# Side-chain swaps in a nanobody against a Spo0A-like protein

The target was the sporulation initiation factor Spo0A-like protein of *Longibaculum muris*, or possibly one domain of it.

Target sequence: MFNIRKQCVINSIKEIAKREGMTVAEVQEHFRGVIEEVRTSDDPEQQAMYCKLFGRKTPTPEEFIYVLSKQTGKVRF

Starting nanobody, numbered sequentially along the chain: EVQLVESGGGLVQTGDSLRLSCAASGSTFSRYDMAWFRQAPGKQRELVARVFSGGLTLYADFAKVRFTISRDTAKQTVYLQMSSLRPEDTAVYYCAVIRGLRVYWGQGTQVTVSS

Predicted structure:
């Protein structure tokens, strides 16, 4: 499933970079920072949600953006 | 306790513009994103656009050209400027505050675009 849309997510990072006046690397680094904050959060609910979505892995920026783009209104996220 | 109040929805004609607003109250967040989602009848709720705490924006493909998200961090308010509206944009639009993976939802505002 994820691999089918990998190219679309890569294009989204390029579009973000262009819109924001940033390099692709800078956008990726921004998302790595967000990912680390969520991964290491003290909030038990956020930790439970992280484990459900990613297990004990650290997603790439592309994988994380894919998950964000697929949020469907589940309030427990 | 977080409360989200959406406004700006309504009935418009194809080609019209609308500006949605949403203010968050009841709590002050230090690091949070704001977003708009929409849900059309019989469909799943879907992301329209999200603005991150650092100001980066993320748009769904259908929204990239015609919609613009912005925020006023001092007022904890997010806006969605919608242009060139089409009947397929008819939906309930929901404001959201996002802290990490946790999402706080508004009650939604109806947008109806007639042909």
């Amino acid at each position: 499933m994820f691999n089918i849309r990998k190219q679309c997510v890569i294009n989204s990072i390029k579009e973000i970079a262009k819109r924001e006046g940033m390099t692709v690397a800078e956008v990726q680094e921004h998302f790595r920072g967000v990912i680390e904050e969520v991964r290491t959060s003290d909030d038990p609910e956020q930790q439970a949600m992280y484990c459900k979505l990613f297990g004990r892995k650290t997603p790439t920026p592309e994988e994380f953006i894919y998950v964000l783009s697929k949020q469907t209104g589940k309030v427990r996220f | 306790e977080v409360q989200l109040v959406e406004s700006g929805g309504g009935l418009v004609q194809t080609g019209d513009s609308l500006r949605l607003s949403c203010a968050a109250s009841g709590s002050t967040f230090s690091r949070y994103d704001m977003a708009w989602f929409r849900q059309a009848p019989g469909k799943q709720r879907e992301l329209v656009a999200r603005v991150f705490s650092g100001g980066l924006t993320l748009y769904a493909d259908f929204a990239k050209v015609r919609f613009t998200i912005s925020r006023d961090t001092a007022k904890q308010t997010v806006y969605l400027q919608m242009s060139s509206l089409r009947p397929e944009d008819t939906a309930v639009y929901y404001c959201a505050v996002i802290r990490g993976l946790r999402v706080y939802w508004g009650q939604g505002t109806q947008v109806t675009v007639s042909s």

All structures and binding effects below came from computation, and none was measured.

## Variant 1: V103R

With V103R in the binder's CDR3, predicted binding was weaker than for the starting design. The valine had only grazed target Q71, V75 and F77, yet arginine left the complex without a reliable pose. A long, charged side chain may have been hard to accommodate there. The starting design remained the current lead.

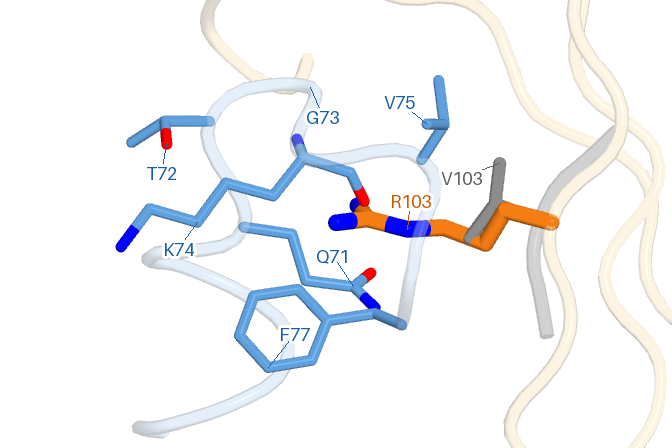
V103R is overlaid on the earlier pose near target Q71, V75 and F77, with the old side chain gray, the new one orange and target residues blue. These views use one predicted model apiece and draw its polar contacts as dashes; a bond that most other predictions lack is treated as absent in the text.

## Variant 2: L58P

Adding L58P to CDR2 was expected to weaken binding. The leucine had packed against L68 on a target helix, whereas the proline variant could not be placed with confidence. Proline has a shorter reach and no backbone NH, so it may have both lost that contact and distorted the binder's strand. The swap was dropped.

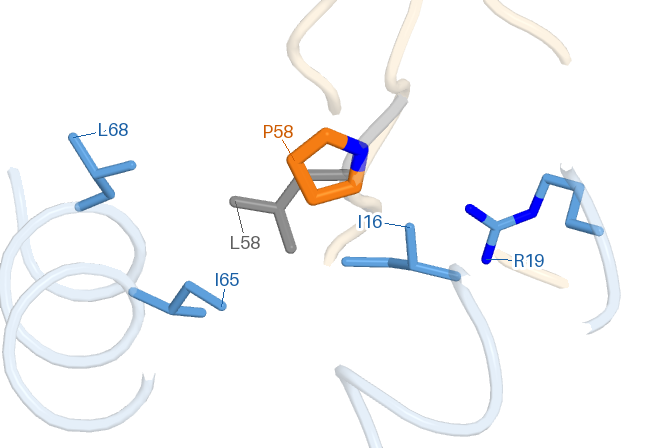
L58P is overlaid on the earlier pose beside target I16, I65 and L68.

## Variant 3: L56H

L56H, also in CDR2, counted as a loss for predicted binding. The leucine had rested against target E20, M22 and H30, and no dependable pose emerged with histidine. A polar, rigid ring was probably a poor substitute for an aliphatic side chain on this surface. Leucine was retained.

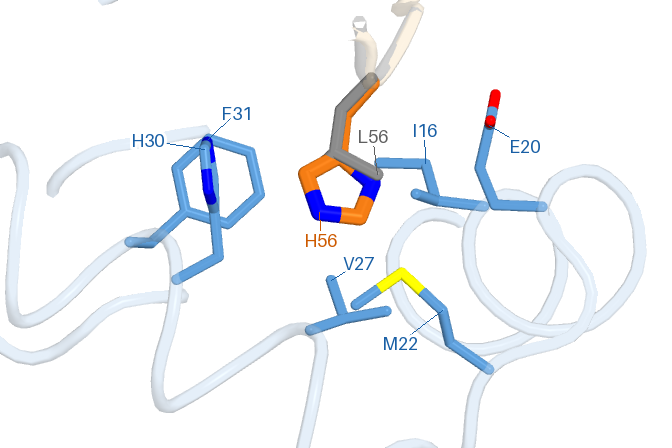
L56H is overlaid on the earlier pose among target E20, M22 and H30.

## Variant 4: R31H and R102H

The paired swaps R31H and R102H reduced predicted affinity. In CDR1, R31 had formed a salt bridge with target E37, while R102 in CDR3 had formed salt bridges with target D43 and E45. Histidine is shorter and mostly uncharged at neutral pH, so it would be unlikely to maintain these pairings. The variant's pose was uncertain, and the loss could not be assigned to either swap alone. Both were discarded.

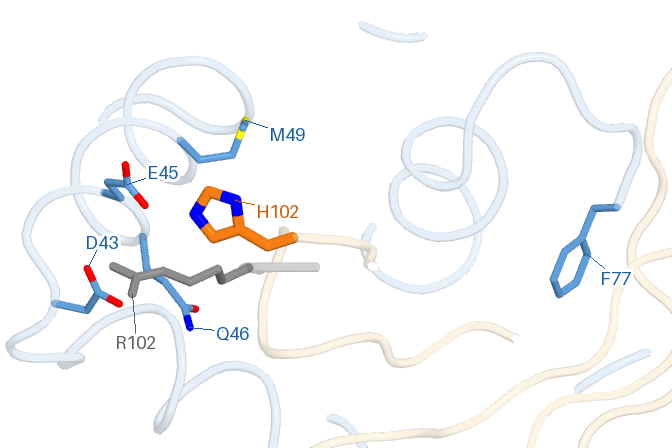
R102H is shown near target D43, E45 and Q46.

## Variant 5: G100Y

Introduced into CDR3, G100Y left the computed affinity about the same. Glycine had made only glancing contact with target V38 and Q46. Tyrosine packed against both, reached target V34 and E37, and hydrogen bonded to E37. Why these additions brought no gain was not evident from the contacts. The current lead kept its glycine.

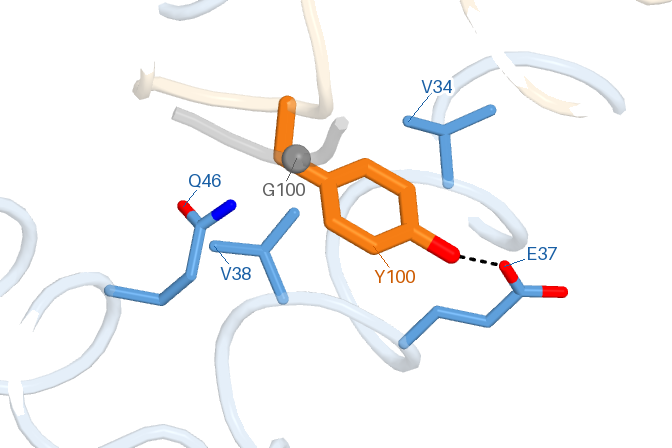
G100Y is shown with target V34, E37, V38 and Q46.

## Variant 6: L58I

Given L58I, the binder was predicted to bind the target better. Isoleucine preserved the leucine's packing on target L68 and added contact with target I16. Moving the branch point closer to the backbone apparently let a side chain of the same size fit between two hydrophobic helical residues. This variant became the current lead.

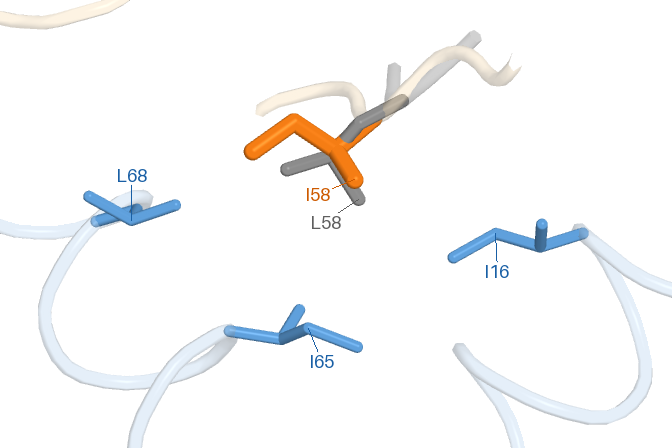
L58I is shown with target I16, I65 and L68.

## Variant 7: G55L and G100P

With G55L and G100P in place, modelled binding was much weaker than for the current lead. G55 in CDR2 had lightly brushed target E20, as G100 had brushed target V38 and Q46. The variant had no convincing pose. Glycine permits backbone angles that leucine and especially proline resist, so either loop might have been strained, but the pair did not reveal which. Neither swap was kept.

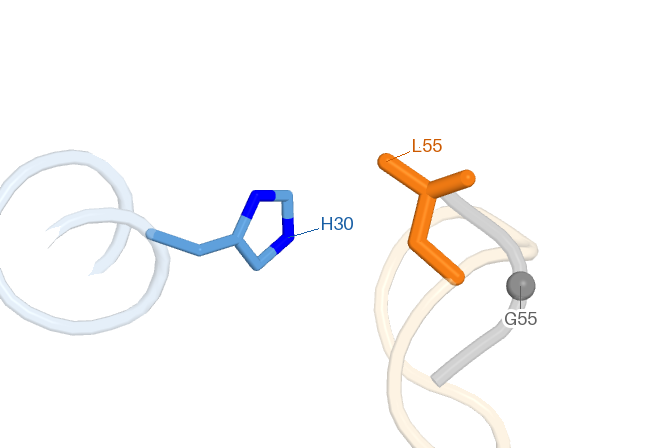
G55L is overlaid on the earlier pose near target H30.

## Variant 8: G54S

Adding G54S to CDR2 was expected to tighten binding. Glycine had made no consistent contact with the target, whereas serine formed a hydrogen bond to H30 on a target helix. The small hydroxyl plausibly supplied a partner for the histidine without crowding the binder's loop. The current lead now carried L58I and G54S.

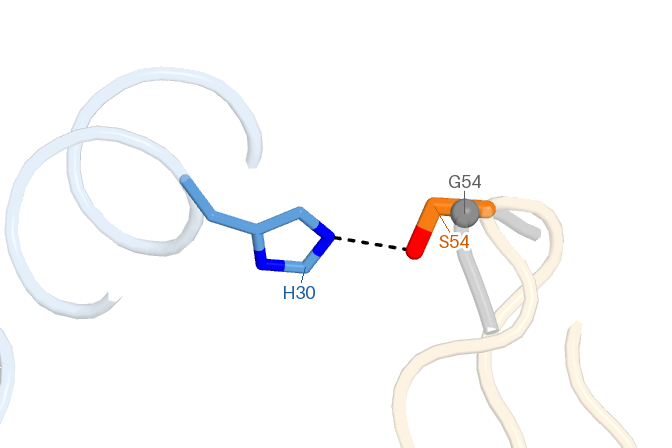
G54S is shown beside target H30.

## Variant 9: R50K

R50K in CDR2 was a heavy loss for predicted binding. Arginine had packed on target L68, but lysine made no lasting contact. Binder I58 also lost target I16, binder L101 lost target L53, and binder R102 lost its salt bridge to target D43. New packing of binder F37 on target G73 and binder L101 on target Q46 did not compensate.

Since the charge was unchanged, arginine's reach or flat guanidinium group probably helped to seat the wider interface. R50 was retained.

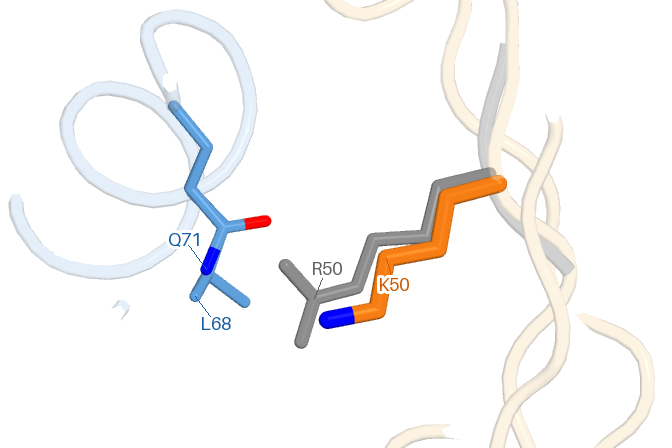
R50K is shown near target L68 and Q71.

## Variant 10: L56D and Y59F

The CDR2 swaps L56D and Y59F sharply reduced predicted affinity. In the current lead, L56 lay against target I16, E20, M22, H30 and F31, and Y59 packed on target R19. The variant could not be reliably positioned. Aspartate would put a negative charge in a largely hydrophobic patch beside target E20, while phenylalanine removed only a hydroxyl. The first seemed the likelier cause, although the two were not separated. Both were dropped.

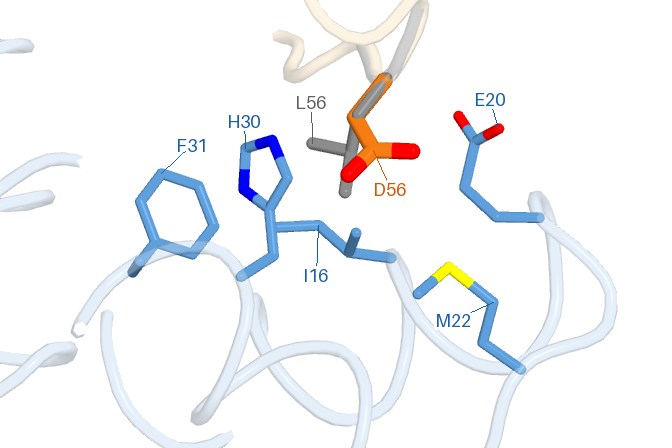
L56D is overlaid on the earlier pose among target I16, E20, M22, H30 and F31.

## Variant 11: F52Y and G100Q

Introduced together, F52Y and G100Q severely compromised the computed affinity. F52 in CDR2 had packed against target H30, F31 and L68, while G100 had scarcely met target V38 and Q46. No trustworthy pose was found. Burying a hydroxyl at position 52 could have been costly, and position 100 had already tolerated tyrosine, but a glutamine effect could not be excluded. The current lead was unchanged.

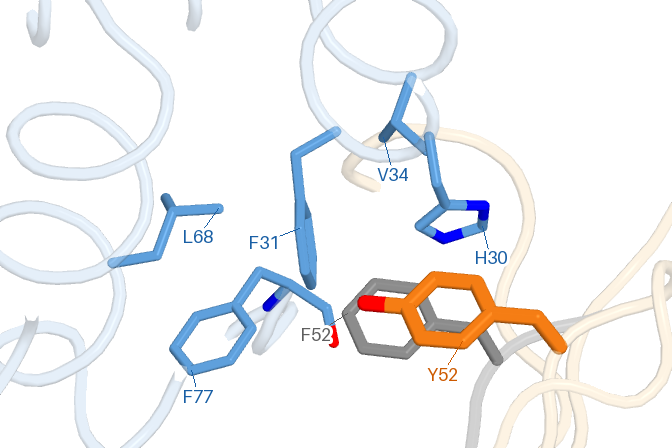
F52Y is shown with target H30, F31 and L68.

## Variant 12: S54N

Given S54N, the binder was predicted to bind the target worse. Asparagine kept the hydrogen bond to target H30, and binder framework residues Q44 and R45 gained packing on target T72 and G73, respectively. These contacts did not explain the decline, though the larger amide may have suited the loop less well. Serine stayed.

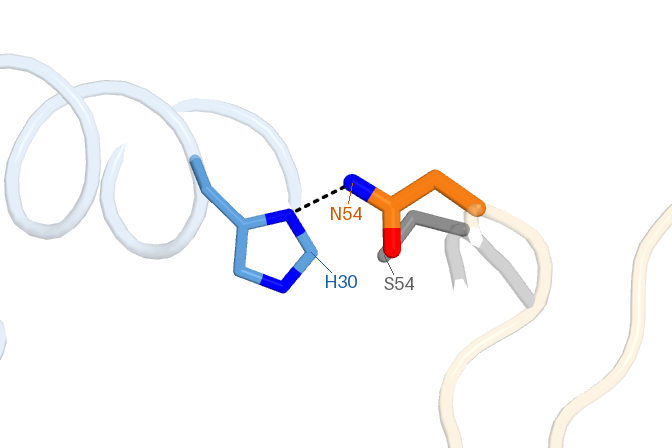
S54N is shown beside target H30.

## Variant 13: S54I and R99K

With S54I and R99K in place, predicted binding was weaker than for the current lead. Isoleucine exchanged the hydrogen bond to target H30 for packing on target V27, H30 and F31. In CDR3, R99 had made a salt bridge to target D43 and a backbone hydrogen bond to target Q46, but lysine only skimmed target E37 and Q46.

The pose also shifted. Binder S53, G55 and I58 gained contacts with target H30, R19 and S69, respectively, while binder R31, F52 and L56 lost theirs with target E37, H30 and E20. Either swap could have driven this rearrangement, and neither was carried forward.

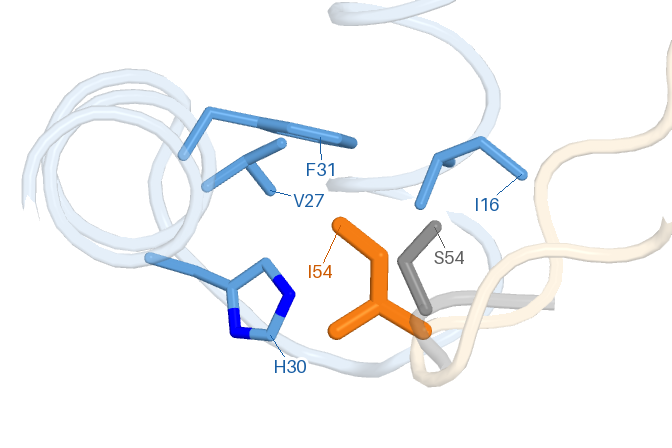
S54I is shown with the old binder overlaid on the new pose, near target V27, H30 and F31.

## Variant 14: R50I

Adding R50I was expected to weaken binding. Isoleucine packed on target L68 as arginine had, and binder L101 gained contact with target F54, so the contacts offered no clear reason for the loss. Taken with R50K, the result suggested that hydrophobic packing supplied part of arginine's contribution, while charge alone could not replace it. Arginine was again retained.

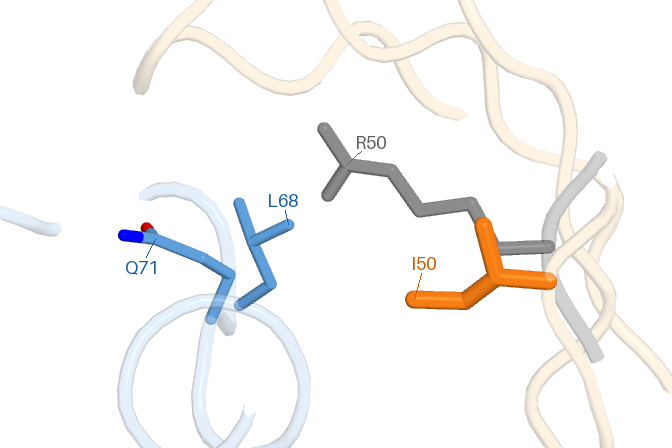
R50I is shown near target L68 and Q71.

## Variant 15: L56S

L56S counted as a large loss for predicted binding. Leucine had covered target I16, E20, M22, H30 and F31, and the serine variant settled into no reliable pose. A small polar side chain presumably left this patch unfilled. Because the swap stood alone, it showed that the position was sensitive even without an added charge. It was discarded.

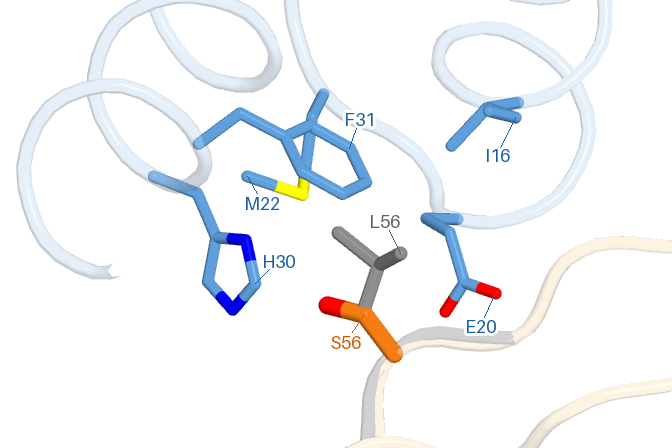
L56S is overlaid on the earlier pose among target I16, E20, M22, H30 and F31.

## Variant 16: L56E and Y59N

Together, L56E and Y59N greatly reduced predicted affinity, and the binder's placement became uncertain. Glutamate would bring a charge to the patch around target M22 and F31 that leucine had covered. Asparagine removed the ring that had packed on target R19. The result agreed with the other polar swaps at position 56, but did not isolate either change. The current lead stood.

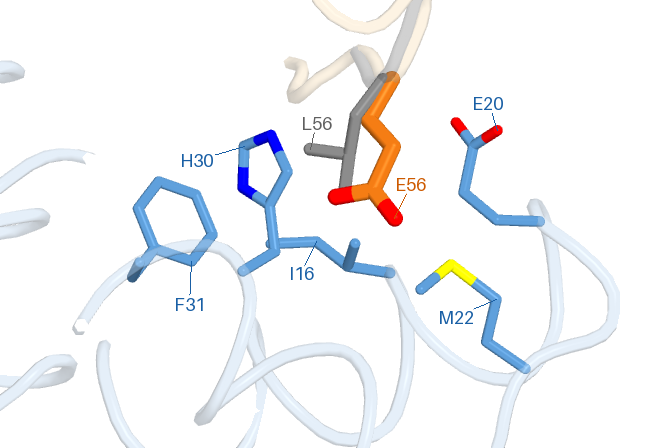
L56E is overlaid on the earlier pose among target I16, E20, M22, H30 and F31.

## Variant 17: L56I and L101P

Introduced together, L56I and L101P greatly improved the computed affinity. Isoleucine kept the packing on target M22, H30 and F31, gave up target I16 and E20, and reached target V27. In CDR3, L101 had packed on target V38, M49, Y50 and L53, with backbone hydrogen bonds to target Q46 and Q71. Proline instead rested on target D43 and Q46.

The binder moved to a new pose, in which its framework residues R45 and L47 made backbone-to-backbone hydrogen bonds with target G73 and Q71, respectively. Binder R50 left target L68 and hydrogen bonded to the backbone of target F77. Binder I58 lost its packing on target I16, as did binder R102 on target E45.

Isoleucine preserved the hydrophobic character of position 56, and proline may have stiffened CDR3 in a shape that allowed the backbone pairing. Neither could be credited alone. Both were kept in the current lead.

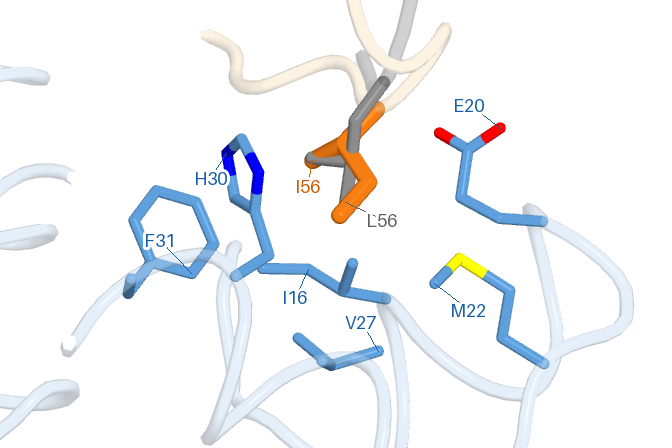
L56I is shown among target M22, V27, H30 and F31.

## The resulting design

The best design carried G54S, L56I, L58I and L101P. It was predicted to bind far better than the starting nanobody, with moderate confidence in the modelled interface.

Final sequence: EVQLVESGGGLVQTGDSLRLSCAASGSTFSRYDMAWFRQAPGKQRELVARVFSSGITIYADFAKVRFTISRDTAKQTVYLQMSSLRPEDTAVYYCAVIRGPRVYWGQGTQVTVSS

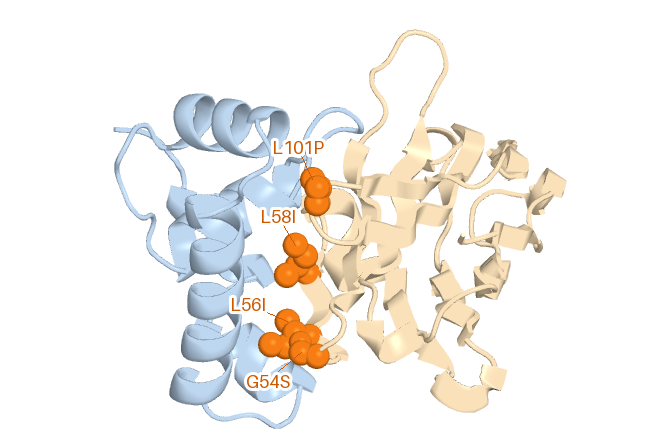
The whole final complex is shown with the target pale blue, the binder pale orange and the side chains that differ from the start as orange spheres.

## What the target asked of a binder

The predictions favored a hydrophobic CDR2 surface, with binder F52, I56 and I58 together covering target M22, V27, H30, F31 and L68. Around it, serine was preferred at binder position 54 for hydrogen bonding to target H30, and arginine at position 50. Binder T57 hydrogen bonded to target R19 and E20, and binder Y59 packed on R19.

In the final model, binder framework residues F37, R45, L47 and W105 engaged the target loop from Q71 to G73, partly through backbone pairing. Proline at binder position 101 was favored in combination with I56.

The predictions argued against polar or charged residues at binder position 56, proline at 58, arginine at 103, lysine or isoleucine at 50, and asparagine at 54. They favored aliphatic side chains of the right shape on the hydrophobic patch and a small hydroxyl at its edge, while extra contacts alone did not ensure a gain.